# Side-chain changes at an antibody interface with a response regulatory domain

The target is a response regulatory domain-containing protein from an unclassified member of the Elusimicrobiota, with the sequence MGKKPLRILAIDDNLNCLRVAAKYLTLVGGHLVDVASSGTEGLKKAFELRPDLILLDMIMPDMNGLEVMDGLYTNADTREIPVIVVTGARVSESDYAVLKAKTNFMQLEEKPADFKKLLKTIEIII

The starting binder is an antibody Fv with the sequence VH: EVQLVESGGGLVKPGGSLKLSCAASGFDFRMYDMSWVRQSPEKRLEWVATISGRGDKTYYPDSVKGRFTISRDNAKNTLYLQMSSLRSDDTAIYYCTRNDFFVPAMDYWGQGTILTVSS VL: DIVVTQSPKFMSTSAGDRVSITCKARQDVERFLNWYQQKPGQSPKLLIYRASSRYTGVPDRFTGSGSGTDFTLTISSVQSEDVADYFCQQYKNPPHTFGAGTKLELK

Heavy- and light-chain residues carry the prefixes H: and L:, and target residues have none. Numbering is sequential along each chain and follows no antibody scheme. All structures and outcomes are computed, and none has been tested by experiment.

The site covers two helical stretches, T40 to E48 and L66 to T74, the loop from N75 to E80, and the neighborhood of K102. CDR-H3 lies against both helices, while CDR-H1 and CDR-H2 reach from F47 to the loop. The light chain meets E67, D70, T74, R79, A101 and K102. Each trial modifies the template, the best design up to that point.

## Trial 1. H:R54D + H:F102R

This pair is predicted to destabilize the complex severely. In the template, H:R54 of CDR-H2 lies against F47, R50 and D77 and hydrogen-bonds to the F47 backbone, while H:F102 of CDR-H3 covers T40, L43 and K44. The variant has no reliable binding geometry. Aspartate would bring negative charge near D77, and arginine positive charge near K44, so either could be responsible.

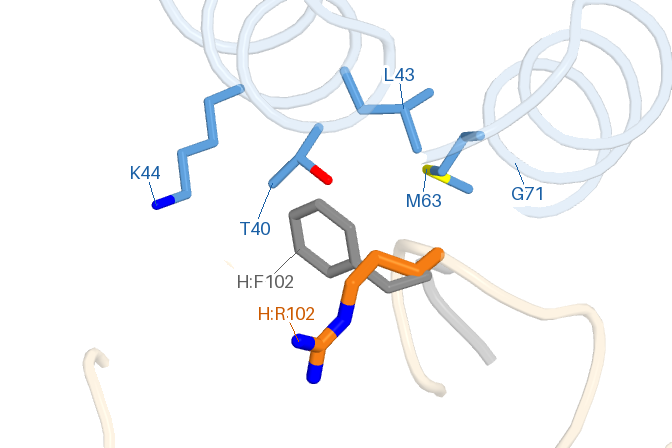
H:F102R is overlaid on the template pose near T40, L43 and K44, with the old side chain in gray, the new one in orange and target residues in blue. Here and below, any dashes link polar atoms that lie close in one sampled model; a bond that most other predictions lack is treated as absent in the text.

## Trial 2. H:S52M + L:Y91Q

Predicted binding is much weaker. H:S52 of CDR-H2 only grazes A76 and D77, and L:Y91 of CDR-L3 rests against T74. The calculation cannot place the variant with confidence. Methionine may crowd the target loop, or glutamine may be a poor substitute for the ring beside T74.

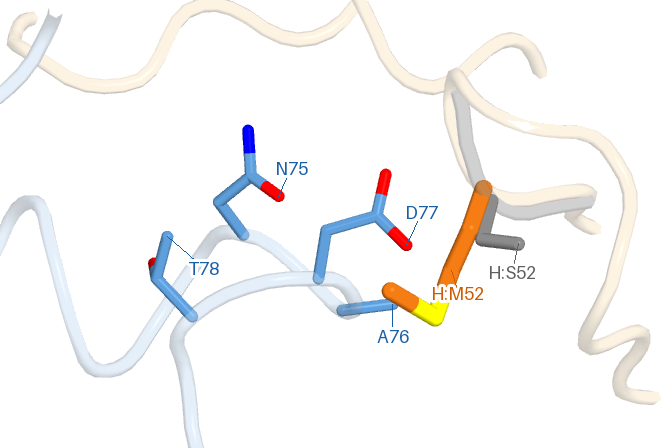
H:S52M is overlaid on the template pose beside N75, A76, D77 and T78.

## Trial 3. H:D33G + H:F101Y

The calculation strongly disfavors these changes. H:D33 of CDR-H1 sits against N75 and A76 and hydrogen-bonds to the A76 backbone, whereas glycine merely brushes D77. In CDR-H3, H:F101 contacts L43, G71 and N75, but the tyrosine lies against F47 instead.

The neighbors also rearrange. H:M31 loses its backbone hydrogen bond to N75, and H:S52 settles against A76 and D77. H:R54 stops packing against D77 and trades its hydrogen bond to the F47 backbone for one to that of E48. This trial alone cannot divide the cost between the changes.

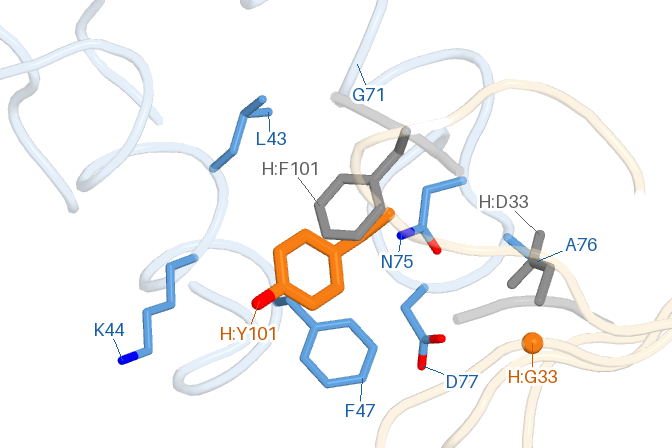
H:F101Y and H:D33G are shown with L43, F47, G71, N75, A76 and D77.

## Trial 4. H:G53K

This single change is predicted to be highly deleterious. H:G53 of CDR-H2 hydrogen-bonds to D77 through its backbone. Although lysine would complement the charge of D77, no dependable pose emerges. Such a close backbone approach may leave no room for a long side chain, or the loop may need the flexibility of glycine.

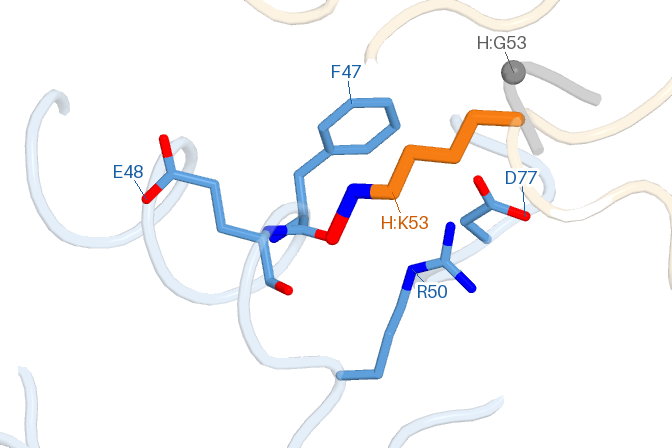
H:G53K is shown with F47, E48, R50 and D77.

## Trial 5. H:D33G

On its own, H:D33G comes out far behind in the prediction. Packing against N75 and A76 and the hydrogen bond to A76 disappear, and H:M31, H:S52 and H:R54 shift their contacts as in trial 3. The glycine is therefore sufficient to cause that rearrangement. An aspartate near D77 looks like an electrostatic liability, but its hold on the target loop apparently outweighs any repulsion.

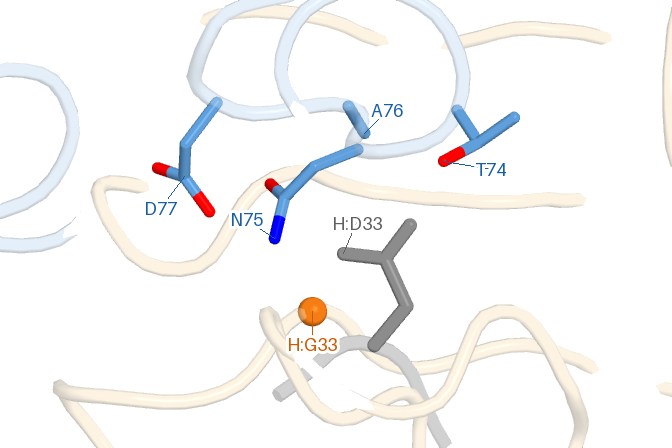
H:D33G is shown beside T74, N75, A76 and D77.

## Trial 6. H:F102L

Leucine here is predicted to destabilize the complex greatly. Where phenylalanine packs against T40, L43 and K44, leucine makes only glancing contact with T40, L43 and M63. Hydrophobicity alone is evidently not enough. This helical surface seems to need the reach and broad face of the ring.

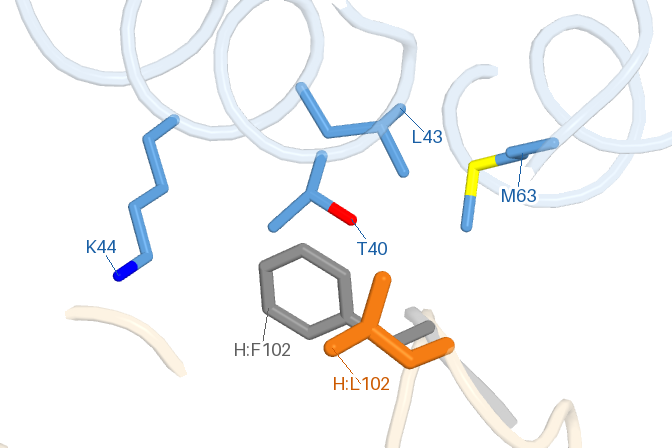
H:F102L is shown with T40, L43, K44 and M63.

## Trial 7. H:M31F + H:D33E

Predicted binding is far weaker with this CDR-H1 pair. H:M31 lies along K44 and F47, with its backbone hydrogen-bonded to N75, and H:D33 holds N75 and A76. The variant cannot be positioned reliably. A rigid ring may fit less well than flexible methionine, or the longer glutamate may overshoot the A76 backbone.

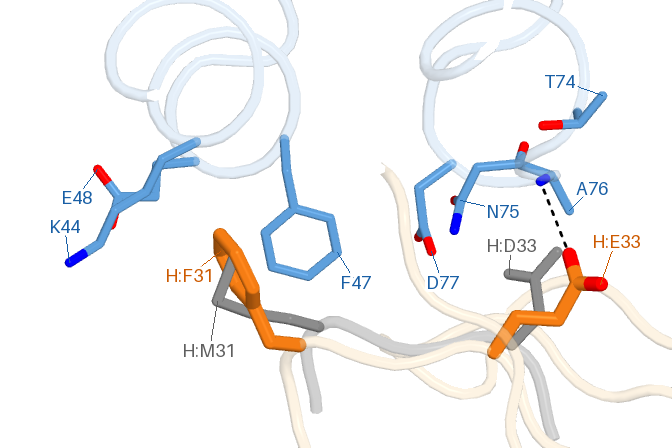
H:D33E and H:M31F are shown with K44, F47, N75, A76 and D77.

## Trial 8. H:R54N + L:Y91A

The pair is heavily disfavored by the calculation. Asparagine removes the charge of H:R54 near the target's R50, but is probably too short to span F47 and D77. Alanine removes the ring that meets T74. With no trustworthy pose for the variant, neither explanation can be singled out.

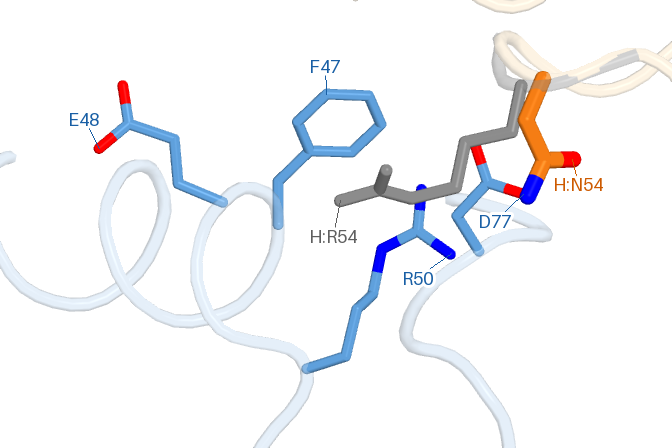
H:R54N is shown with F47, E48, R50 and D77.

## Trial 9. H:F102P

Proline is predicted to be very deleterious, and the model settles on no credible pose. Like leucine, it lacks the aromatic surface that covers T40, L43 and K44. It also restricts the backbone, which may further distort CDR-H3.

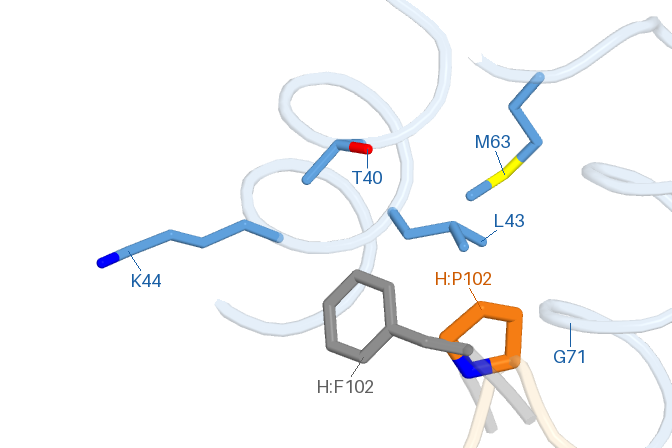
H:F102P is shown with T40, L43, K44, M63 and G71.

## Trial 10. H:D56A + H:F101G

This variant falls far behind the template in the prediction, and its placement is unresolved. Alanine removes a CDR-H2 negative charge close to D77, while glycine deletes the side chain that contacts L43, G71 and N75. The missing ring is the more plausible cause, although the changes are not tested separately.

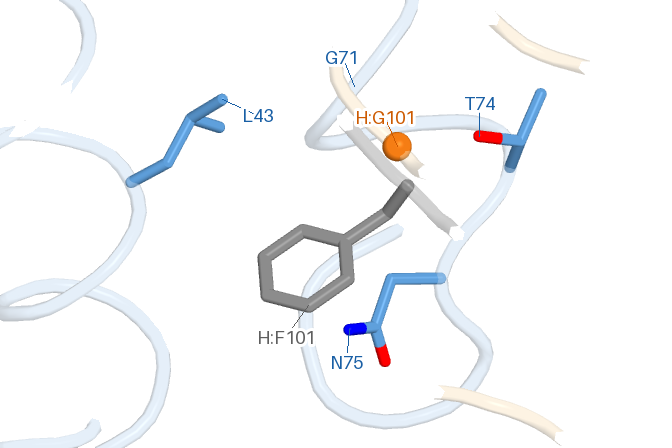
H:F101G is shown with L43, G71, T74 and N75.

## Trial 11. H:M31F + H:R54K

Together these changes are predicted to destabilize the complex sharply. Both replace residues that lie against F47, and no well-defined pose remains. Lysine keeps the positive charge but lacks arginine's flat, hydrogen-bonding guanidinium group. That may matter, but H:M31F, also present in trial 7, could equally explain the result.

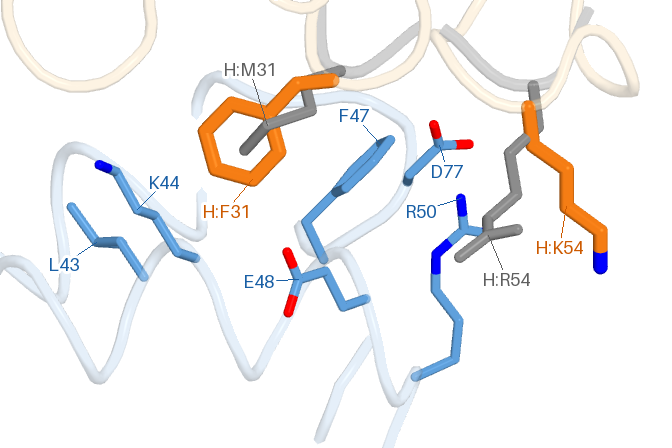
H:R54K and H:M31F are shown with K44, F47, E48, R50 and D77.

## Trial 12. L:H96L

This change is predicted to be beneficial, and it enters the template. Neither histidine nor leucine at this CDR-L3 position makes persistent contact with the target, so the contacts do not explain the gain. This part of the loop typically packs against the heavy chain, and leucine might support the binding loops from there.

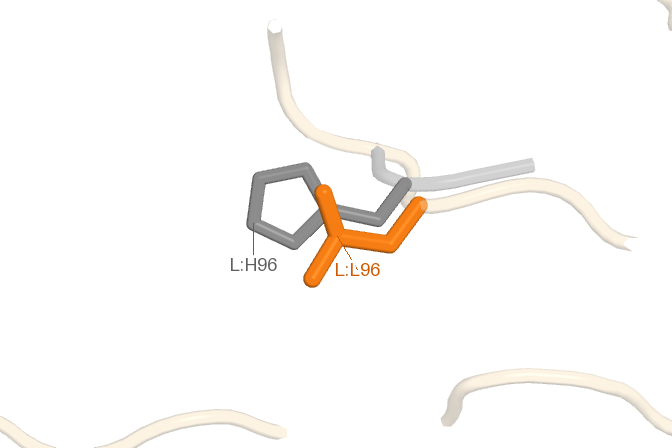
L:H96L is shown with no target residue near enough to be drawn.

## Trial 13. H:D56S + H:D100N

The calculation favors this pair, which is carried forward alongside L:H96L. Serine replaces the negative charge near D77 with a small neutral group that only skims it. In CDR-H3, H:D100 grazes T74, and the asparagine has no lasting target contact. Meanwhile, H:K57 gains a salt bridge with E80.

Removing negative charge plausibly suits a site bearing D70, D77 and E80. Because the changes are made together, neither can be credited individually.

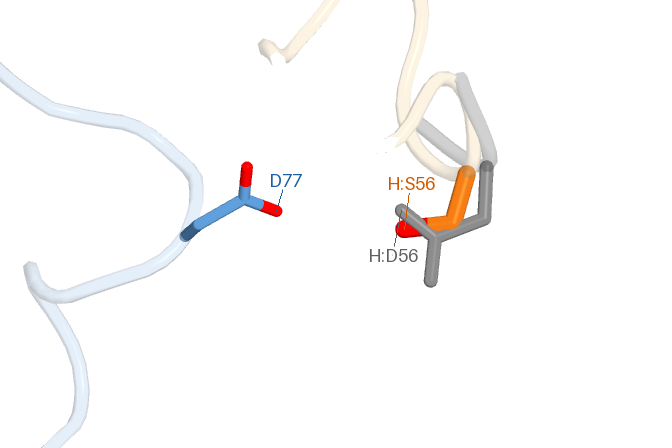
H:D56S is shown beside D77.

## Trial 14. H:P104L

Predicted binding becomes much weaker. H:P104 of CDR-H3 rests against T74, and leucine keeps that contact while also reaching D70. Elsewhere, however, H:D33 no longer packs against A76, nor H:F102 against K44, nor L:F32 against T74. The larger residue may push its neighbors away, or the loop may depend on proline for its shape.

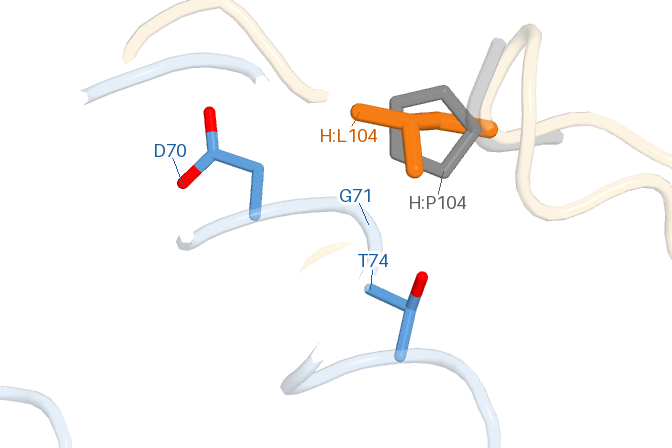
H:P104L is shown with D70, G71 and T74.

## Trial 15. H:S56A + H:P104Y

This pair comes out far behind in the prediction. Alanine gives up the faint contact of H:S56 with D77. Tyrosine lies against D70, G71 and T74 and hydrogen-bonds to the E67 backbone, so the contacts offer no clear reason for so large a loss. As in trial 14, replacing the compact, rigid proline may be costly, although the alanine could contribute.

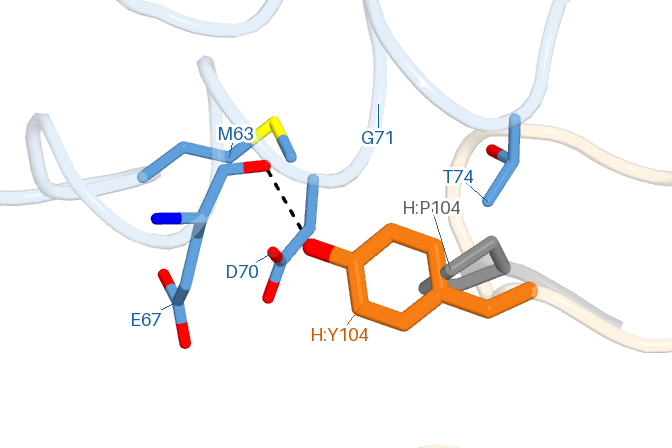
H:P104Y is shown with M63, E67, D70, G71 and T74.

## Trial 16. H:F101Y + L:R50K

The combination is predicted to be strongly deleterious. Unlike in trial 3, the tyrosine retains the contacts with L43, G71 and N75. In CDR-L2, L:R50 packs against E67 and forms salt bridges with E67 and D70, whereas lysine pairs only with D70.

H:M31 loses its hydrogen bond to N75, and H:K57 its packing against A76. New hydrogen bonds from H:S52 to D77, H:R54 to the E48 backbone and L:N93 to R79 do not compensate. Releasing E67 is a plausible cost, but the added tyrosine hydroxyl may also be unwelcome.

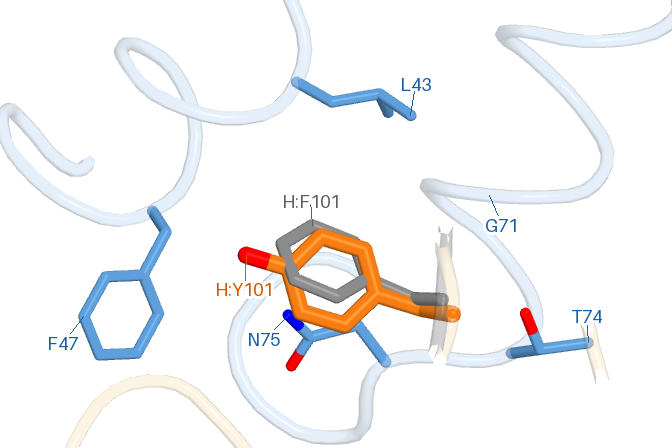
H:F101Y is shown with L43, F47, G71, T74 and N75.

## Trial 17. H:M31F + L:F32W

The calculation disfavors these changes by a wide margin and finds no convincing pose. L:F32 of CDR-L1 lies against D70 and T74, where tryptophan may be too bulky. Every variant containing H:M31F has lost its pose, which casts suspicion on a ring beside K44 and F47, but that change is never tested alone.

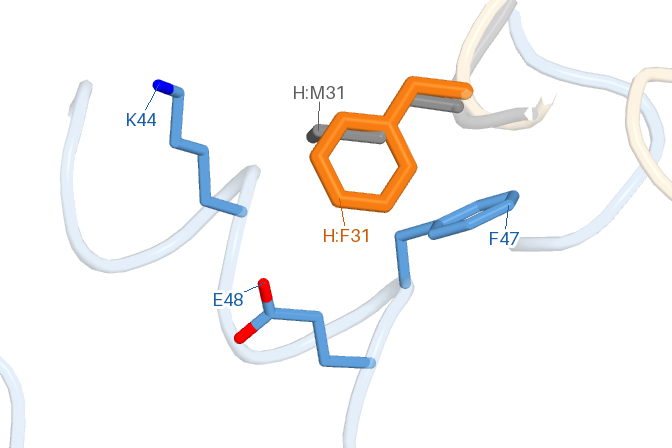
H:M31F is shown with K44, F47 and E48.

## The final design

The best design is that of trial 13, carrying H:D56S + H:D100N + L:H96L. Its predicted binding is much stronger than that of the starting Fv, and its interface is modelled with confidence.

Its sequence is VH: EVQLVESGGGLVKPGGSLKLSCAASGFDFRMYDMSWVRQSPEKRLEWVATISGRGSKTYYPDSVKGRFTISRDNAKNTLYLQMSSLRSDDTAIYYCTRNNFFVPAMDYWGQGTILTVSS VL: DIVVTQSPKFMSTSAGDRVSITCKARQDVERFLNWYQQKPGQSPKLLIYRASSRYTGVPDRFTGSGSGTDFTLTISSVQSEDVADYFCQQYKNPPLTFGAGTKLELK

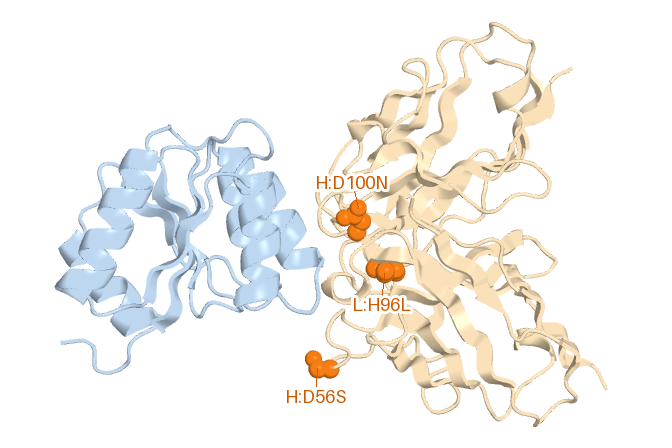
The final complex is shown with the target in pale blue, the binder in pale orange and the side chains that differ from the start as orange spheres.

## What the target asks of a binder

The predictions favor keeping the core of the interface intact. The clearest preferences, each resting on single changes, are phenylalanine at H:102 over T40, L43 and K44, aspartate at H:33 against N75 and A76, glycine at H:53 beside D77, and proline at H:104 against T74.

Paired changes give less direct support for flexible H:M31 and long H:R54 around F47, and for aromatic H:F101 against L43, G71 and N75. The same holds for L:F32 and L:Y91 at T74, and for L:R50 bridging E67 and D70.

The predicted gains lie outside this core: leucine at L:96, and neutral polar residues introduced together at H:56 and H:100, with H:K57 then pairing with E80. The calculation thus favors trimming negative charge where it makes little contact, while keeping an acid that anchors the target backbone. It argues against shrinking the ring at H:102, filling the space at H:53, or enlarging H:104 for the sake of extra contact.